The target is a bacterial DUF5872 domain-containing protein.

Target sequence: MPSKKSFKRSKRSSKGKKSRGLKKTQGRLKLSKITRSPIKGKKLRAHFSDGTHTDFGAAGMSDYTKHKDSDRMKRYLSRHRKRENWKSPKTPGALSRWVLWNKPSLRDSIRDYKKRFNL

Starting antibody Fv, with heavy (HC) and light (LC) chains each numbered sequentially: VH: QVQLVQSGAEVKKPGASVKVSCKASGYTFTSSNMHWVRQAPGQGLEWMGYINPENGNTKYNEKFKGKATMTSDTSASTAYMELSSLRSDDTAVYYCARVSLTFQNGLDYWGQGTTVTVSS VL: DIVMTQSPSTLSASVGDRVTITCKASQSISNYLAWYQQKPGKAPKLLISDAKTLQSGVPSRFSGSGSGTEFTLTISSLQPDDFATYFCQQNVIDPRTFGQGTKLEIK

Co-folded model of the target and the binder:
Amino acid sequence: MPSKKSFKRSKRSSKGKKSRGLKKTQGRLKLSKITRSPIKGKKLRAHFSDGTHTDFGAAGMSDYTKHKDSDRMKRYLSRHRKRENWKSPKTPGALSRWVLWNKPSLRDSIRDYKKRFNL
Amino acid sequence: QVQLVQSGAEVKKPGASVKVSCKASGYTFTSSNMHWVRQAPGQGLEWMGYINPENGNTKYNEKFKGKATMTSDTSASTAYMELSSLRSDDTAVYYCARVSLTFQNGLDYWGQGTTVTVSS
Amino acid sequence: DIVMTQSPSTLSASVGDRVTITCKASQSISNYLAWYQQKPGKAPKLLISDAKTLQSGVPSRFSGSGSGTEFTLTISSLQPDDFATYFCQQNVIDPRTFGQGTKLEIK
């Protein structure tokens, strides 16, 4: 079974917009919603516009949006940085990093996640 | 390895200000928050607050709001605490301490302390 | 503020004794409790974090126990180097309050 991953995506430039931001492109990935995860042991599920989803966050464990403790966040980041790709937005590690271990508010963290990855 | 080196002792008059420095080495300065703890003569330890050097955000013990201002300079790997409108009861040893980067909670490395004496 | 109360305030003991220092929190702090040792003129030294976890380089005669509101630091066989003041600290709720300290003196 060949892998369908690894394709080079180029941004289409169909018309000019102001000097900022990306032009709208058909098929650009969006975050549709975040829901409770149906998977045992996972907190949340991210739903993407391409019909895929990612479950993230260990159920039963606290996170920065709950405890709001910057010291705990620093330890989380120190522990996870070496083994996770925080630049790949659909991975469980990146979602945990930017949605659960980013800002004190879940809503603000989701907003920042979308902005950071243009979702 | 990890080392926190604080500025030297200060003698001040009431109403003055003092700025204590804490230079960090042996780890990535922005990966840990820097806490400040004071100890008045013959007294216990009081948590004053911390700064997150990555973004400059601070948390203060309410008791020290308006008295203490915490800042940092990431290019110098140095945290600062300024005490304003000094009074004699601000006489204490002031410590910087970093939060542990492991799974464990705690202040694992401390500066040597800076004695601030306020006398008329 | 969470009040951390240590007992006793002063403890006299001899080399070889087993000593126990208690720390009580005014509300549950789960296991977010650290113990520090401080000698005169020196900065505090982290001994135990998360109620029970020994810091690297701390002798195994030190142990911690407890959760919730009551915590204990135990030195199983007191050594001359152990005469110091001991502090507990909760580090889950700001302000991160310390106990008032327990001075361990030679008898």

All structures and outcomes here are computed, by predicting each complex and assessing its interface, and none is measured.

Trial 1 makes the mutation HC N33D in CDR-H1, and the variant is predicted to bind more weakly than the start. An amide becomes a negatively charged group of similar size, but neither design can be placed reliably on the target, so contacts offer no explanation. The start remains the incumbent, the best design so far.

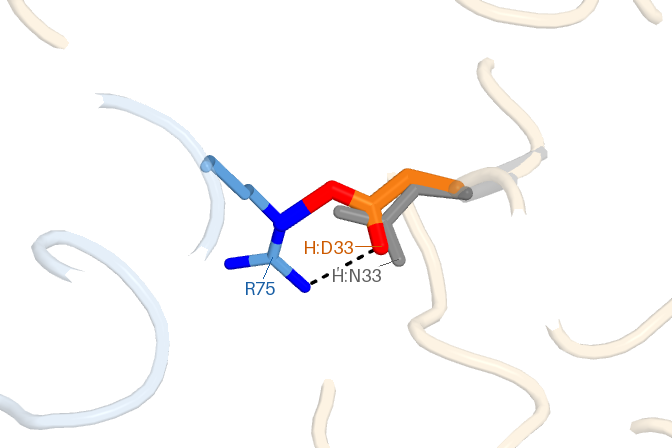
HC N33D near target R75, with the old binder laid onto the new pose, the old side chain in gray, the new in orange and the target in blue. Each close-up shows one of several predicted models, with close polar atoms joined by dashes; a bond that most other predictions lack is treated as absent in the text.

Trial 2 tries HC V99I in CDR-H3, which leaves predicted binding about the same. Isoleucine adds one carbon to an already branched, hydrophobic side chain. The binding geometry is still uncertain, and the incumbent keeps valine.

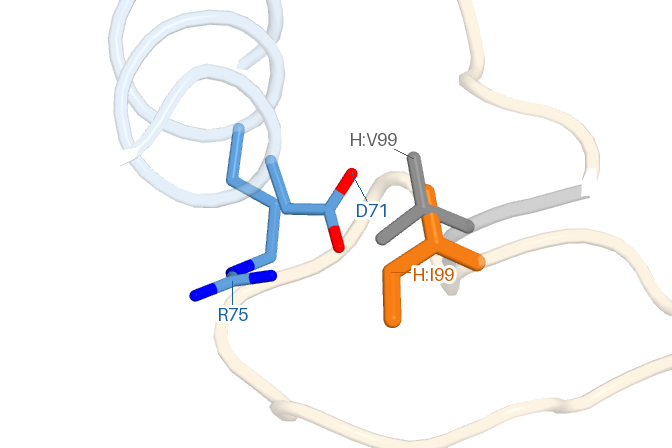
HC V99I beside target D71 and R75.

In trial 3, HC N105G in CDR-H3 is predicted to bind more tightly. The complex now has a credible pose, in which the glycine only grazes target R75. With so little direct contact, the benefit may come from removing an obstructing side chain or letting the loop bend differently. This variant becomes the incumbent.

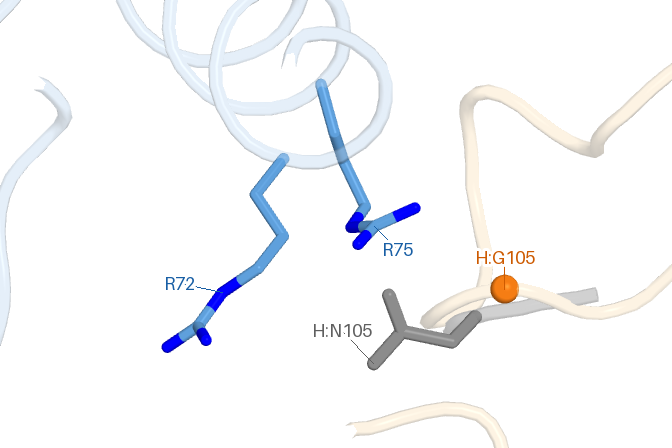
HC N105G with target R72 and R75.

Trial 4 introduces LC R96Y in CDR-L3, and predicted binding is far weaker. In the incumbent, LC R96 forms salt bridges with target D69, in a loop, and D71, in a helix. Tyrosine offers these acids no positive charge, which probably explains why the variant has no dependable pose. Arginine stays.

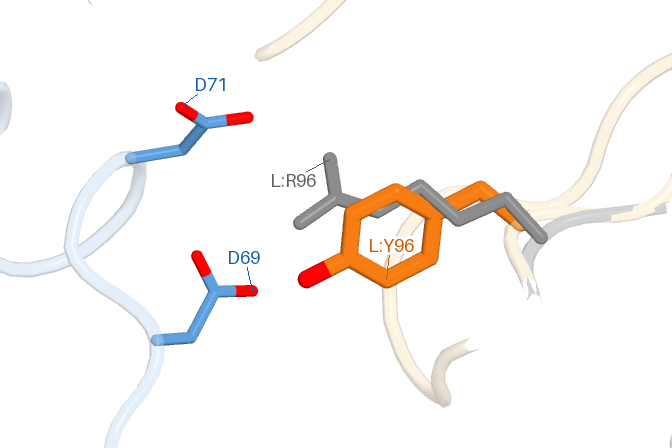
LC R96Y near target D69 and D71, with the variant laid onto the earlier pose.

Trial 5 makes LC D94F, also in CDR-L3, and the design is predicted to bind more tightly. The aspartate has no consistent partner, whereas phenylalanine rests against target D69, and HC Y50 gains packing against target D71. Both the added surface and the removal of a negative charge near an acidic patch may help. LC D94F joins HC N105G in the incumbent.

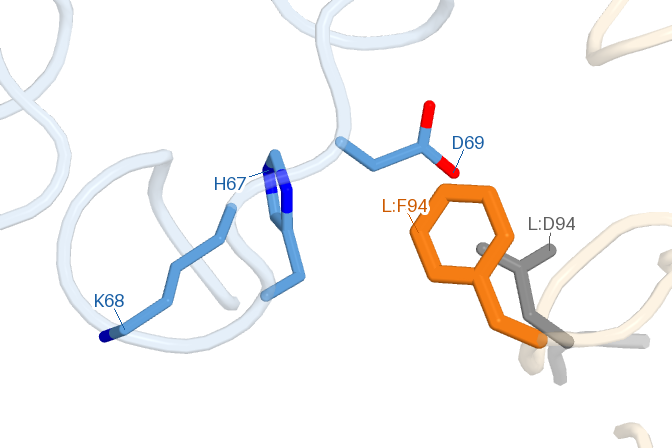
LC D94F beside target H67, K68 and D69.

Trial 6 pairs HC S32H in CDR-H1 with HC T102E in CDR-H3, giving tighter predicted binding. Before and after, HC position 32 only brushes target K74, and HC position 102 only brushes target R75. A glutamate near arginine could be electrostatically favorable, but the contacts do not explain the gain, and neither mutation can be credited alone. Both are carried forward.

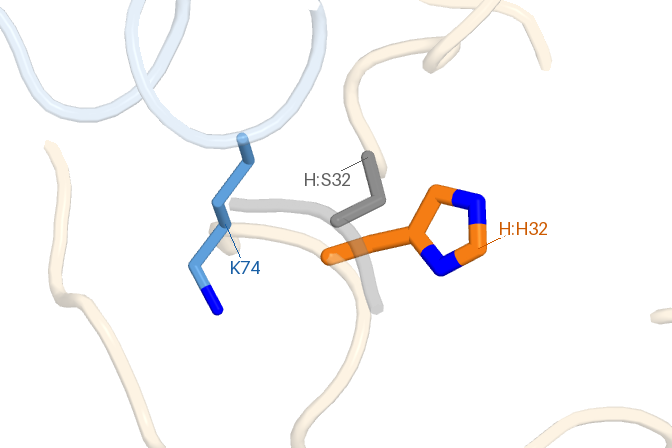
HC S32H next to target K74.

Trial 7 combines HC N33H with LC V92E in CDR-L3. The pair is predicted to bind far more weakly. HC N33 hydrogen-bonds to target S70 and D71 and lies against K74, while LC V92 lightly touches target D69 and R72. The variant cannot be placed with confidence. Histidine may disrupt the hydrogen bonds, or glutamate may repel target D69, and neither is kept.

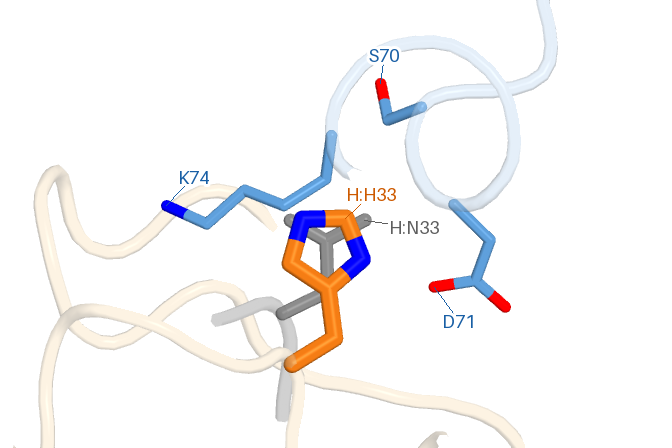
HC N33H with target S70, D71 and K74.

In trial 8, HC V99N and LC F94R together make predicted binding much weaker. In the incumbent, HC V99 sits against target D71 and LC F94 against target D69. Polar replacements might seem natural partners for these acids, yet no reliable pose results. Lost nonpolar packing is a plausible cause, though the two effects cannot be separated. The incumbent stands.

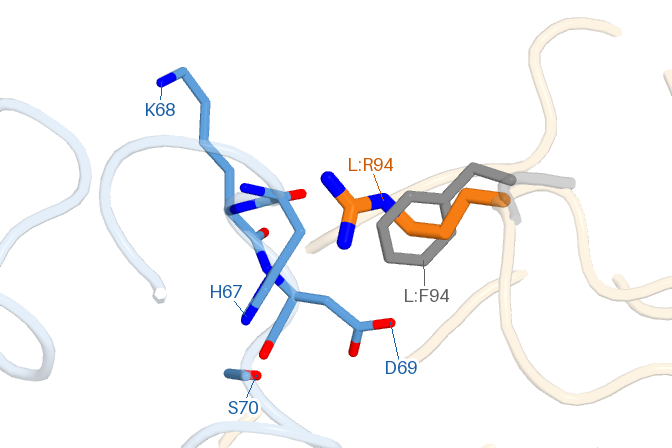
LC F94R near target H67, K68, D69 and S70, with the variant laid onto the earlier pose.

Trial 9 tests HC V99Y, which is predicted to bind more weakly. Tyrosine keeps the contact with target D71 and also reaches R75. Around target S70, HC Y50 loses a hydrogen bond, HC N52 gains one, and HC N33 and HC Y50 gain packing. The larger ring seems to shift the interface into a less favorable fit despite the added contacts, so valine stays.

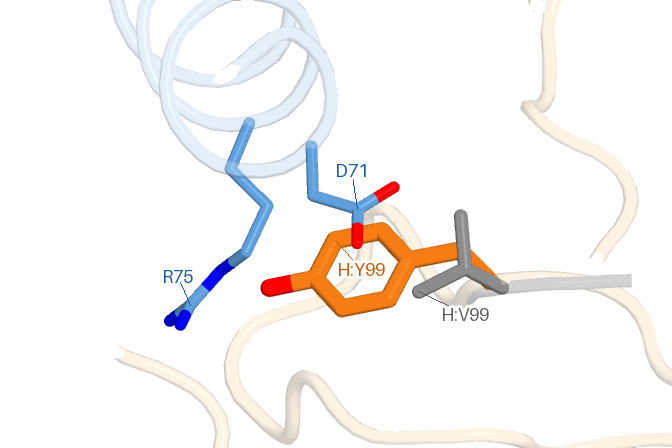
HC V99Y beside target D71 and R75.

Trial 10 makes HC V99W and HC G105K, and the variant is predicted to bind far more weakly. Valine's packing on target D71 and glycine's light touch on target R75 give way to an uncertain pose. Both replacements add bulk to CDR-H3, and lysine brings positive charge near an arginine, so crowding or repulsion could be responsible. Neither is adopted.

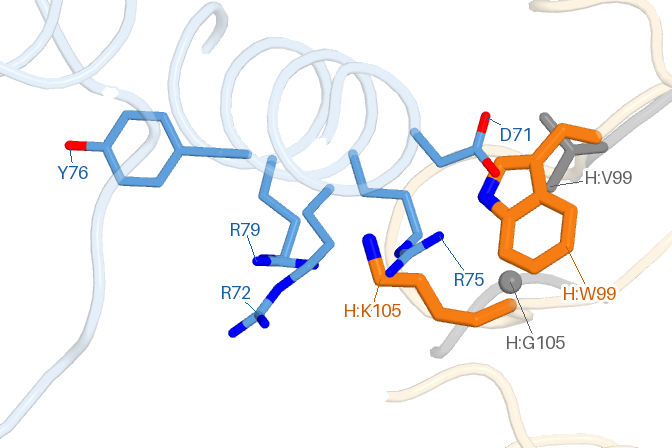
HC V99W and HC G105K near target D71, R72, R75, Y76 and R79, with the variant laid onto the earlier pose.

Trial 11 joins HC Q104G in CDR-H3 to LC F94Y. Predicted binding weakens sharply. HC position 104 skims target R75 either way. The tyrosine still packs against target D69 and adds hydrogen bonds to D69, D71 and the backbone of S70 and D71. Meanwhile, HC Y50 loses its hydrogen bonds to target S70 and its packing on D71. The new hydroxyl may displace HC Y50, or glycine may loosen CDR-H3. The incumbent is unchanged.

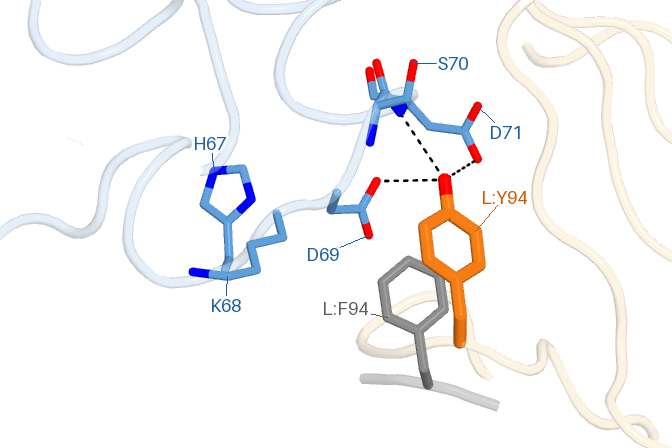
LC F94Y with target H67, K68, D69, S70 and D71.

In trial 12, HC Q104W is predicted to bind far more weakly. Glutamine and tryptophan both make only marginal contact with target R75, so the contacts leave the loss unexplained. An effect on loop shape is possible, and glutamine is retained.

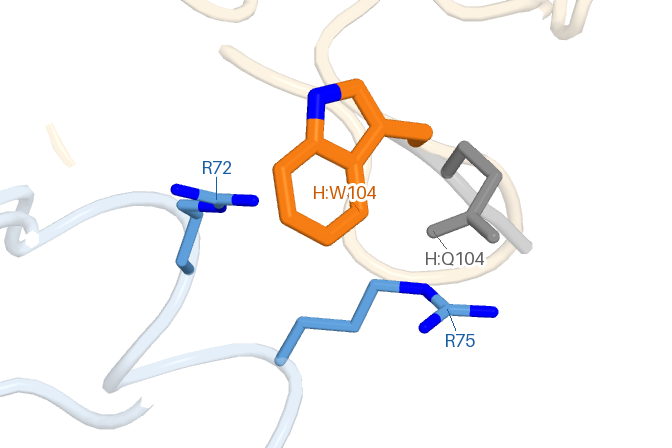
HC Q104W near target R72 and R75.

Trial 13 makes HC H35N in CDR-H1, with much weaker predicted binding as the result. Histidine hydrogen-bonds to target D71, whereas asparagine scarcely reaches it. Although asparagine can donate hydrogen bonds, it is probably too short to do so here. The incumbent keeps histidine.

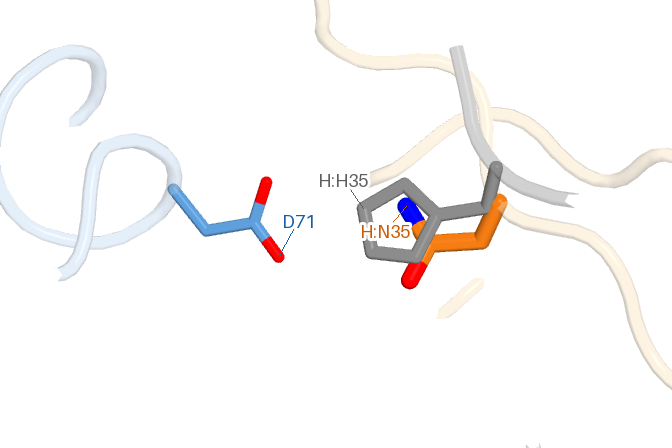
HC H35N beside target D71.

Trial 14 places HC L101E in CDR-H3, and the design is predicted to bind far more weakly. Leucine lies along the target helix against K74, R75 and S78, and with glutamate there is no trustworthy pose. Lysine and arginine have long hydrocarbon stems beneath their charged tips, so this spot likely suits a nonpolar partner better than an opposite charge. Leucine stays.

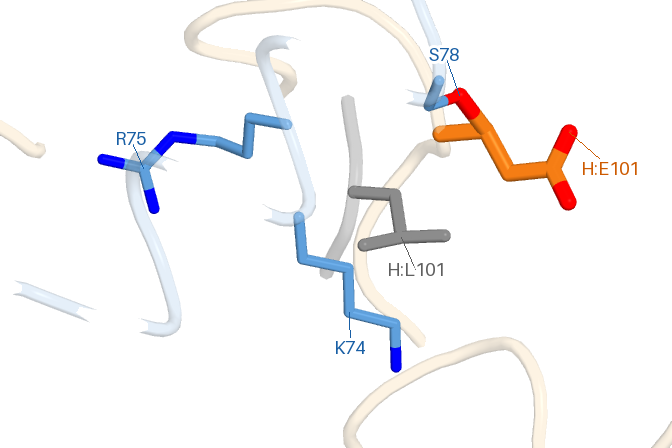
HC L101E with target K74, R75 and S78.

Trial 15 combines HC H32Q and HC N33Q, and predicted binding falls steeply. HC H32 only brushes target K74, while HC N33 engages target S70, D71 and K74. The variant's placement is unreliable. Glutamine at HC position 33 may hold its amide too far out for the same hydrogen bonds, although the neighboring mutation could contribute. Both are dropped.

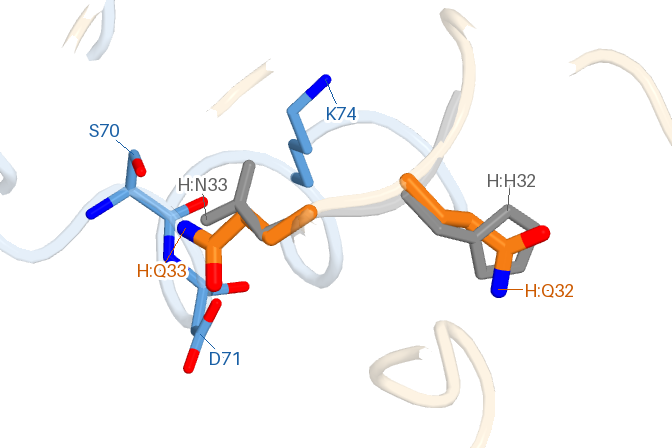
HC H32Q and HC N33Q near target S70, D71 and K74, with the variant laid onto the earlier pose.

In trial 16, HC N33W alone is predicted to bind far more weakly. Asparagine's hydrogen bonds to target S70 and D71 give way to a complex with no well-defined pose. A bulky indole probably cannot reproduce that close polar fit. Every tested design that replaces this asparagine fares worse, which suggests a need for its small, neutral amide. The incumbent holds.

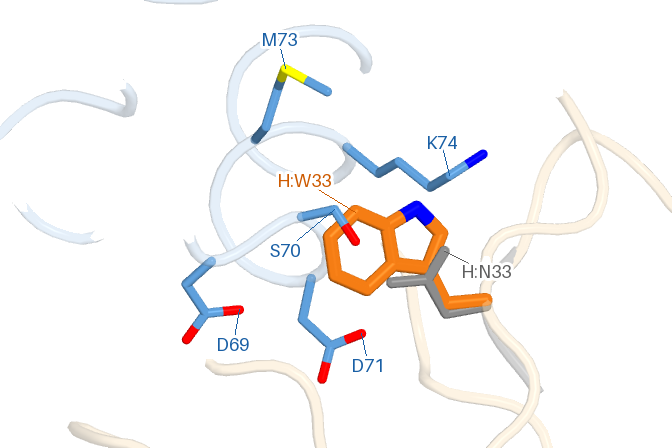
HC N33W near target D69, S70, D71, M73 and K74, with the variant laid onto the earlier pose.

Trial 17 tries HC H35W, which is predicted to bind more weakly. Tryptophan preserves the hydrogen bond to target D71, perhaps the reason it costs less than asparagine does. However, HC Y50 loses a hydrogen bond to target S70, HC N52 gains one, and HC N33 and HC Y50 press against that serine. The same rearrangement accompanies HC V99Y, suggesting a shared response to extra bulk. Histidine stays.

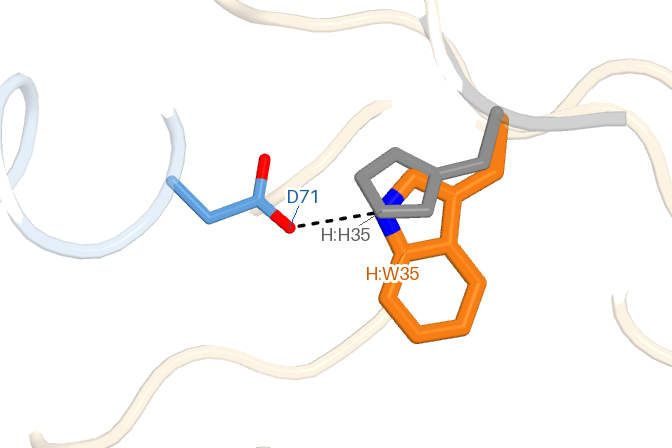
HC H35W beside target D71.

The best design overall is the incumbent from trial 6, carrying HC S32H, HC T102E, HC N105G and LC D94F. It is predicted to bind far more tightly than the start, and its interface is modelled with moderate confidence.

Final sequence: VH: QVQLVQSGAEVKKPGASVKVSCKASGYTFTSHNMHWVRQAPGQGLEWMGYINPENGNTKYNEKFKGKATMTSDTSASTAYMELSSLRSDDTAVYYCARVSLEFQGGLDYWGQGTTVTVSS VL: DIVMTQSPSTLSASVGDRVTITCKASQSISNYLAWYQQKPGKAPKLLISDAKTLQSGVPSRFSGSGSGTEFTLTISSLQPDDFATYFCQQNVIFPRTFGQGTKLEIK

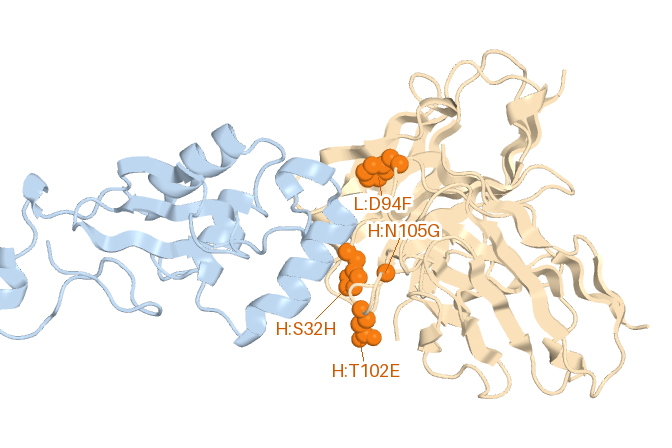
The final complex, with the target in pale blue, the binder in pale orange and side chains that differ from the start as orange spheres.

The predictions favor a binder that grips the target from loop residue D69 along the helix to S78. At the acidic end, they favor arginine at LC position 96 to pair with target D69 and D71, and histidine at HC position 35 to hydrogen-bond to D71. Nonpolar packing on those acids comes from LC F94 and the compact HC V99. HC N33 supplies a small amide for target S70 and D71, while HC Y50 hydrogen-bonds to S70 and rests against D71.

Farther along the helix, target K74 is held by the HC T30 backbone, HC N52 and a salt bridge from HC E54, though no trial tests these. The models favor hydrophobic leucine at HC position 101 against target K74, R75 and S78, with glutamine at HC position 104 and glycine at 105 nearby.

The predictions disfavor replacing HC N33, removing the charge of LC R96, putting an acid at HC position 101 or LC position 94, and adding large rings at HC positions 35, 99 or 104. They also caution against extra contacts that come at the expense of the hydrogen bonds between HC Y50 and target S70.